# Tuning a nanobody against a MoaD/ThiS family protein

The target is a MoaD/ThiS family protein from Chloroflexota.

Target sequence: MRPKVKFILAGLLSKYAQGRREVEIEGGLTVERALEVLGIPSPMVGIVLVNGVQVTKDYFLQGDEVVKLVPLIGGG

Starting nanobody, numbered sequentially along the chain: EVQLVESGGGLVQAGESLRLSCAASGSLSNVLAFGWYRQPPGKQREGVAAIESEGGTAYAESVKGRFAISKANAKNTVYLQMNSLRPEDTAVYYCKVFLAGGSYWGQGTQVTVSS

This is the structural model for those sequences.
Amino acid sequence: MRPKVKFILAGLLSKYAQGRREVEIEGGLTVERALEVLGIPSPMVGIVLVNGVQVTKDYFLQGDEVVKLVPLIGGG
Amino acid sequence: EVQLVESGGGLVQAGESLRLSCAASGSLSNVLAFGWYRQPPGKQREGVAAIESEGGTAYAESVKGRFAISKANAKNTVYLQMNSLRPEDTAVYYCKVFLAGGSYWGQGTQVTVSS
């Protein structure tokens, strides 16, 4: 029943989603758990922006958020 | 299917070092990355280090400068060198492989750091 969360995958992170730059999953989990669901190595994510505001990976996603994931390092 | 087996855990004193190993076997095609994760007592599992297929590495801020991830491609084995260990590094450590078609977890190895 929870709404979906949209993830925008910056730079090389899209390779973990078969090249897609946007993916959606159901809300009701932390950012850290969402990265596990998405198959994205958590250490490769340097900055997490929820609706434009930087949060930690412990942030709980209710649903309907837009989350931008920015890779650690690099040359993006 | 893929199997990952971690080893090298144990009990050490603060300030000491440990080296964890993760041996991967099975259908290992199109590997994108390996990662080390840990689950401290009573907390959720968290990412520690990752190494991508082209050799780039990344670390959690709490371990940067103390831990080093590496791999031996010919043996499908990934290592985590853990130096200057602290009691807060106490956790079950897990290896994870990321393939184009999915990911797999190992069973975990306990690391306990006493003060």

Nothing here was measured: every structure and every effect on binding is a computed prediction.

## Variant 1: F98→L

Q: Does F98→L, in CDR3, help the nanobody bind its target?

A: No, it is predicted to bind far worse. F98 rests its aromatic ring against the target's Y16, G39, I40 and P41, and with leucine there the model finds no reliable binding pose. Leucine is hydrophobic too, so the ring's size and flat shape probably matter. The starting design remains the current lead.

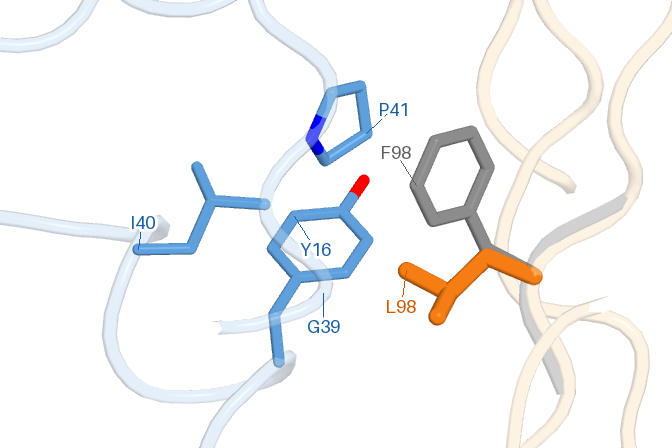
F98→L beside target Y16, G39, I40 and P41, with the old side chain in gray, the new one in orange and target residues in blue. In every panel, a dashed line is a polar contact in that particular model; the discussion ignores those that don't recur across predictions.

## Variant 2: E52→W

Q: Does E52→W, in CDR2, compromise binding relative to the current lead?

A: Yes, severely, according to the prediction. E52 forms a salt bridge with target K15 and lies against target M44. Tryptophan removes the negative charge and adds considerable bulk, and either change could explain why the nanobody no longer docks convincingly. E52 stays.

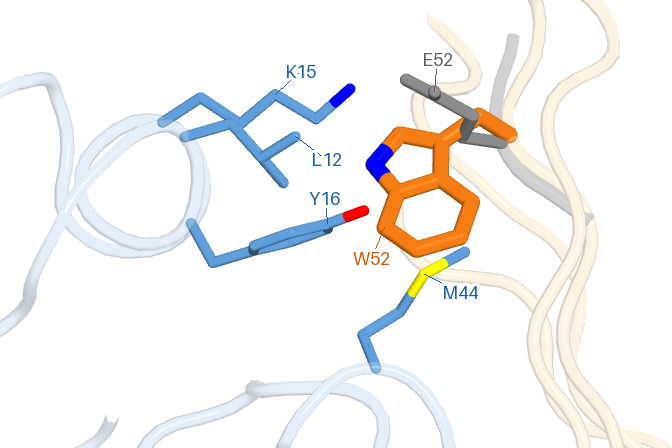
E52→W with target L12, K15, Y16 and M44.

## Variant 3: A50→M

Q: Would A50→M, also in CDR2, disrupt binding?

A: Yes, modelled binding is badly disrupted. The methyl group of A50 sits against target P43 and M44, whereas the methionine variant has no dependable pose. A hydrophobic side chain suits these neighbours chemically, so the likely problem is a lack of room for a long one. The mutation is dropped.

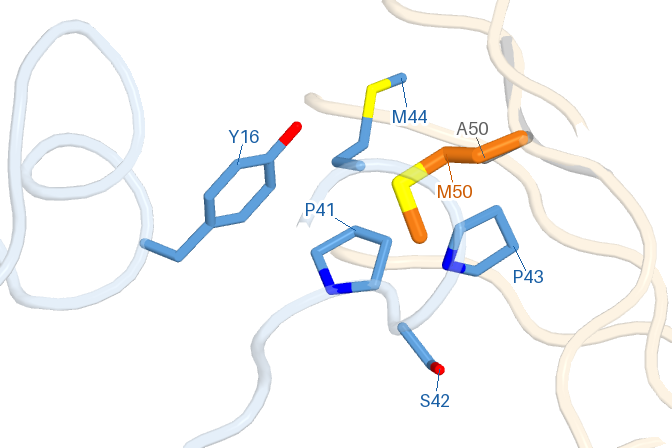
A50→M with target Y16, P41, S42, P43 and M44.

## Variant 4: Y59→G

Q: If the current lead acquires Y59→G in CDR2, which way does binding move?

A: Upward, the prediction says. Y59 only grazes target P43 and L72, and glycine keeps just a faint contact with L72. The ring seems to contribute little to the interface, though the contacts don't explain why removing it helps. This variant becomes the current lead.

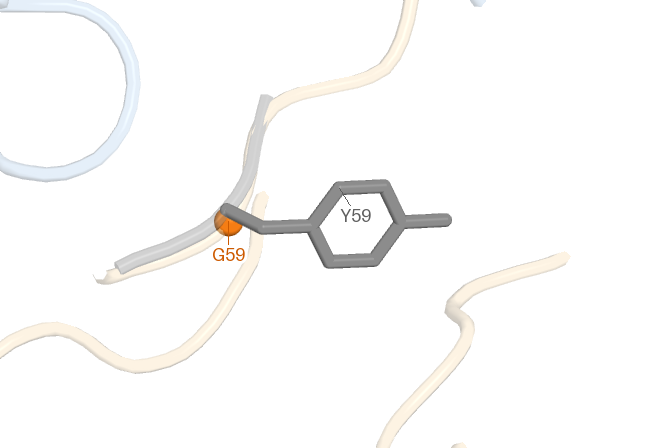
Y59→G, with no target residue near enough to be drawn.

## Variant 5: G56→Y

Q: Will the target be bound less tightly after G56→Y in CDR2?

A: Yes, much less tightly in the model. G56 brushes target M44, and with tyrosine in its place the complex becomes uncertain. A large, rigid ring may be hard to accommodate in this part of the loop. The current lead is unchanged.

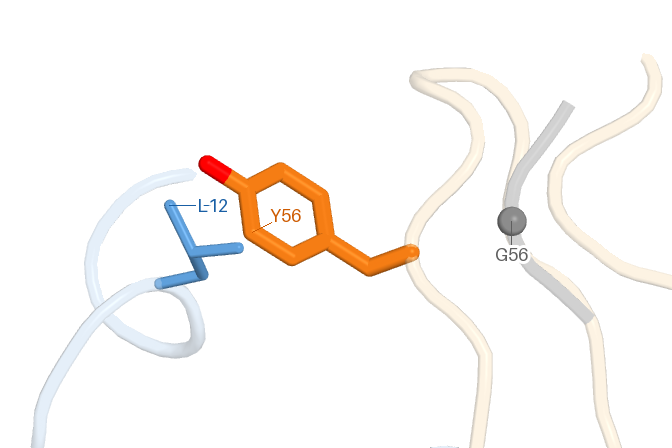
G56→Y with target L12.

## Variant 6: G56→N

Q: Does G56→N make this nanobody a better binder?

A: Yes, it is predicted to. Glycine's light touch on target M44 disappears, and asparagine makes no consistent contact of its own, so direct contacts don't account for the gain. The position evidently accepts a side chain, and a small polar one may suit the loop better than tyrosine does. The current lead now carries Y59→G + G56→N.

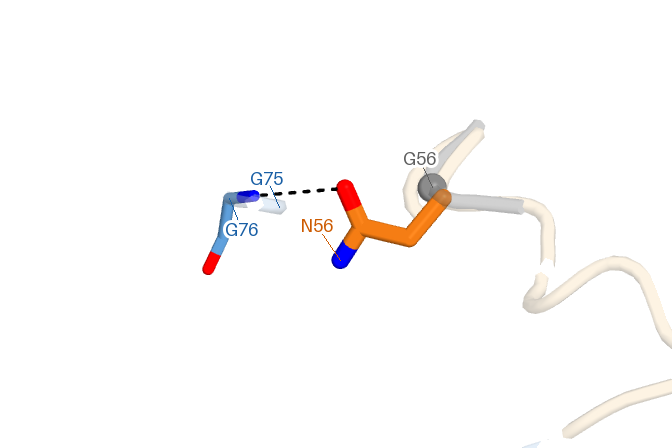
G56→N with target G75 and G76.

## Variant 7: F98→L

Q: With those two CDR2 mutations in place, does F98→L improve binding?

A: No, predicted binding is again far worse. F98 still lies across target Y16, G39, I40 and P41, and leucine again leaves the nanobody without a convincing pose. The gains in CDR2 apparently cannot make up for losing this ring, so F98 stays.

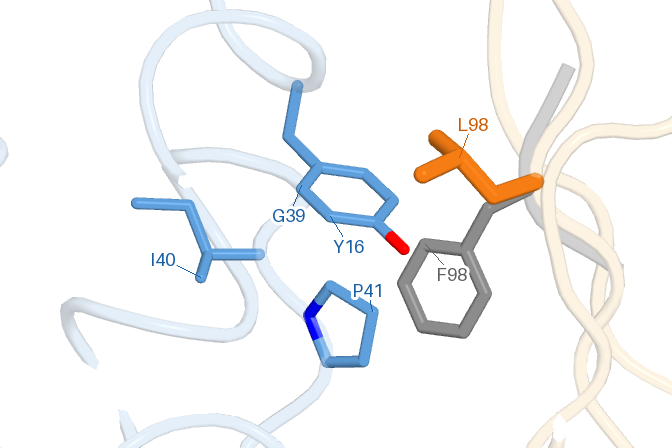
F98→L in the updated nanobody, with target Y16, G39, I40 and P41.

## Variant 8: A58→L

Q: Does A58→L, in CDR2, weaken binding compared with the current lead?

A: Yes, the computed loss is large. Like A50, the binder's A58 nestles against target P43 and M44, and enlarging it likewise leaves no trustworthy complex. Together, the two results suggest that this face of the nanobody sits too close to the target for bulky side chains. Leucine is not kept.

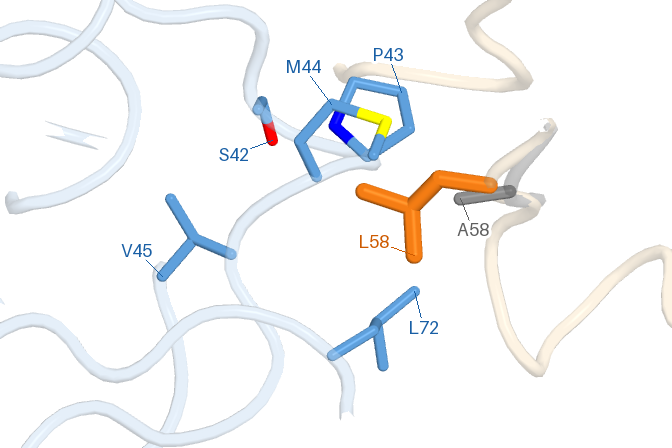
A58→L with target S42, P43, M44, V45 and L72.

## Variant 9: F98→Y

Q: Would F98→Y disrupt binding to the target?

A: No, binding looks undisturbed in the prediction. Tyrosine covers the same target residues as phenylalanine: Y16, G39, I40 and P41. Elsewhere, the binder's framework Y37 picks up a packing contact with target S42. Keeping the aromatic ring appears to preserve the fit, while the added hydroxyl brings no clear benefit. The current lead keeps F98.

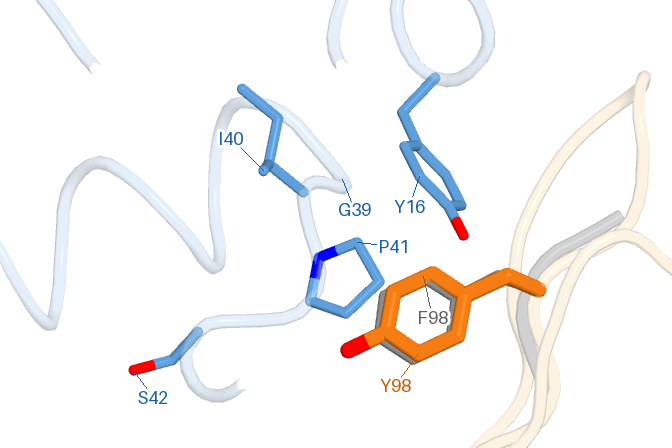
F98→Y with target Y16, G39, I40, P41 and S42.

## Variant 10: E52→V

Q: Suppose the current lead takes on E52→V: where does binding go?

A: Sharply downward, by the model's estimate. In the current lead, E52 hydrogen-bonds to target Y16 as well as pairing with K15 and resting on M44. Valine could offer hydrophobic contact but neither polar interaction, which may be why the variant has no settled pose. Since valine is small, excess bulk cannot be the only way to fail here. E52 is retained.

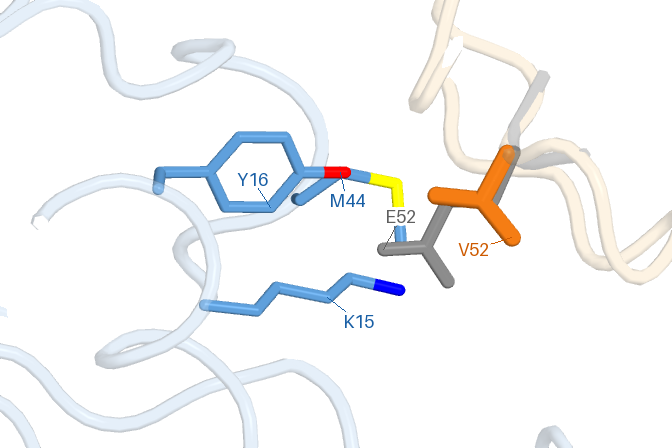
E52→V with target K15, Y16 and M44.

## Variant 11: E52→D

Q: Will the nanobody hold the target less tightly after E52→D?

A: Yes, it is expected to hold it far less tightly. Aspartate keeps the negative charge, yet the model cannot place this variant reliably. Its side chain is one methylene shorter, which suggests that glutamate's reach is needed to engage target K15, Y16 and M44 together. The current lead stands.

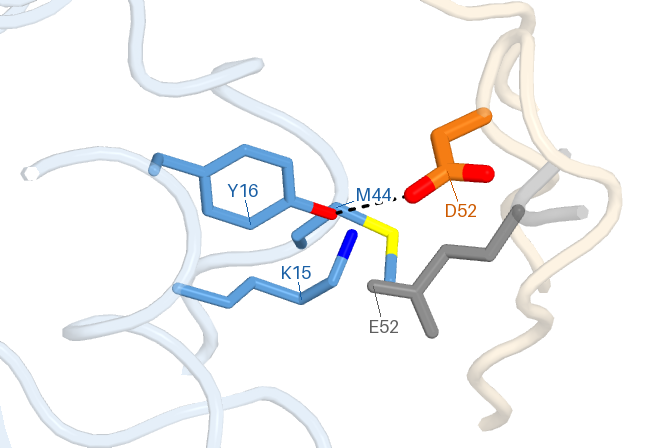
E52→D with target K15, Y16 and M44.

## Variant 12: F98→Q

Q: Does F98→Q make for a better binder?

A: No, a much worse one is predicted. Glutamine puts a flexible, polar side chain where a ring meets target Y16, G39, I40 and P41, and no well-defined complex results. The target's tyrosine, isoleucine and proline probably favor a broad, flat partner, which an amide imitates poorly. The mutation is discarded.

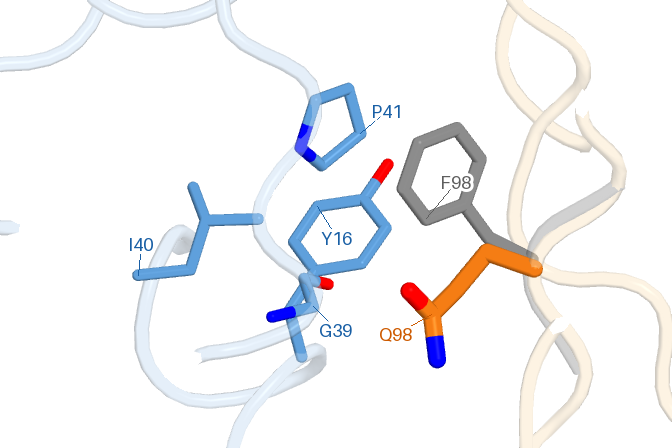
F98→Q with target Y16, G39, I40 and P41.

## Variant 13: A100→L

Q: Does A100→L, in CDR3, strengthen binding?

A: No, computed binding stays about the same. A100 makes only glancing contact with target Q18, and so does leucine. The side chain probably lies at the edge of the interface, where extra hydrophobic bulk finds little to grip or collide with. The current lead keeps A100.

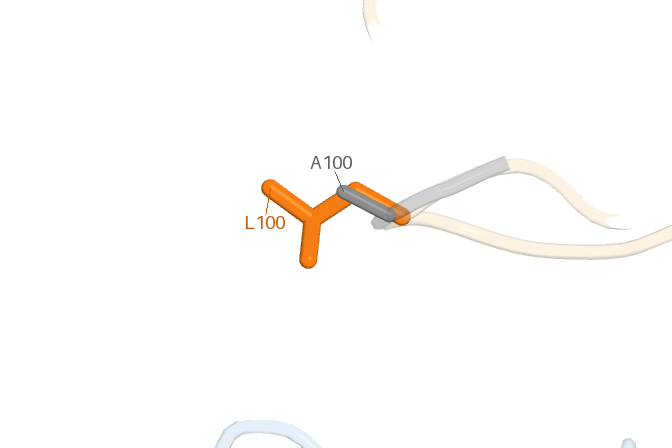
A100→L, with no target residue near enough to be drawn.

## Variant 14: A33→K

Q: Does A33→K, in CDR1, compromise the current lead's binding?

A: Yes, predicted binding falls steeply. A33 tucks against target Y16, and with lysine the nanobody loses its well-defined placement. A long, charged side chain is likely to be both cramped and costly to bury here, although this variant cannot separate the two effects. A33 stays.

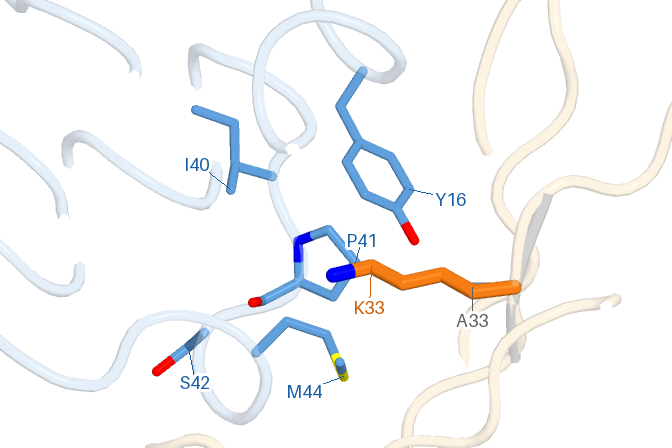
A33→K with target Y16, I40, P41, S42 and M44.

## Variant 15: F98→G

Q: Would F98→G disturb binding?

A: Yes, the modelled disruption is severe. Glycine leaves no side chain to meet target Y16, G39, I40 and P41, and no credible pose emerges. It may also loosen CDR3, but the simplest reading is the one that fits leucine, glutamine and tyrosine too: this position needs an aromatic ring. The current lead is unchanged.

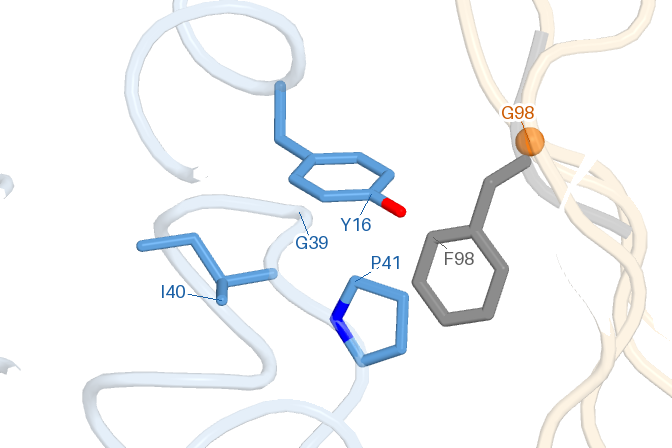
F98→G with target Y16, G39, I40 and P41.

## Variant 16: A58→G

Q: If A58→G is added to the current lead, which way does binding shift?

A: Upward, according to the model. Alanine presses on target P43 and M44, while glycine only skims those two and L72. Lighter contact alone doesn't explain a gain, but given leucine's poor showing here, removing the methyl group may let the surrounding surfaces settle together more comfortably. The mutation joins the current lead.

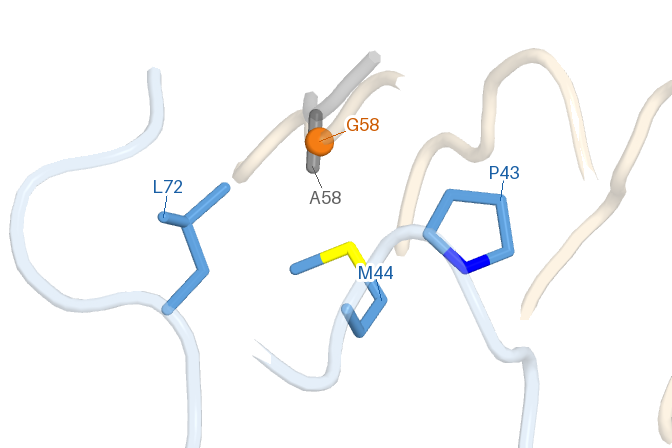
A58→G with target P43, M44 and L72.

## The final design

The best design carries G56→N + A58→G + Y59→G, all in CDR2, and is predicted to bind far better than the starting nanobody, with a confidently modelled interface.

Final sequence: EVQLVESGGGLVQAGESLRLSCAASGSLSNVLAFGWYRQPPGKQREGVAAIESEGNTGGAESVKGRFAISKANAKNTVYLQMNSLRPEDTAVYYCKVFLAGGSYWGQGTQVTVSS

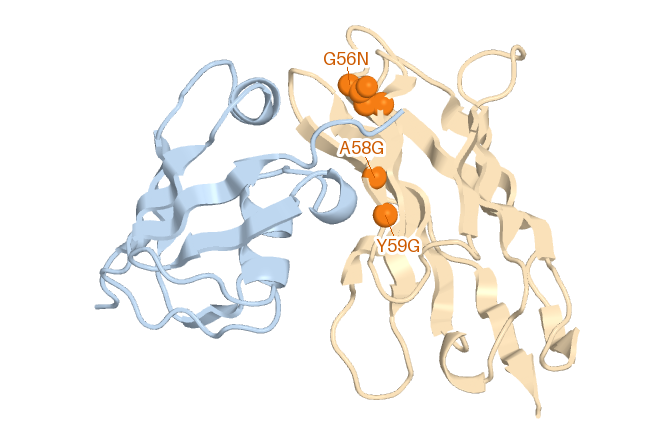
The final complex, with the target in pale blue, the binder in pale orange and the side chains that differ from the start as orange spheres.

## What this target wants from a binder

The predictions favor an aromatic ring at binder position 98, either phenylalanine or tyrosine, lying across target Y16, G39, I40 and P41. They also favor glutamate at 52, whose charge and length appear suited to target K15, Y16 and M44. Small side chains fare best nearby: alanine at 33 against target Y16, and alanine at 50 and glycine at 58 facing target P43 and M44. Asparagine at 56 and glycine at 59 help as well, for reasons the contacts leave open.

Other contacts surround this core in the final model. Binder L32 rests on target Y16, E54 forms a salt bridge with target K15, and the backbone of A100 hydrogen-bonds to target Q18. From the framework, Y37 hydrogen-bonds to the backbone of target S42, Q44 to target T30 and D58, and the G47 backbone to target E32 and S42. Binder W105 leans on target E36, which also pairs with binder R45, although that arginine sits near the like-charged target R33. Apart from A100, these positions were never varied, so their importance is untested.

The predictions argue against losing the ring at 98, replacing E52 even with aspartate, placing lysine at 33, or adding a bulky side chain at 50, 56 or 58.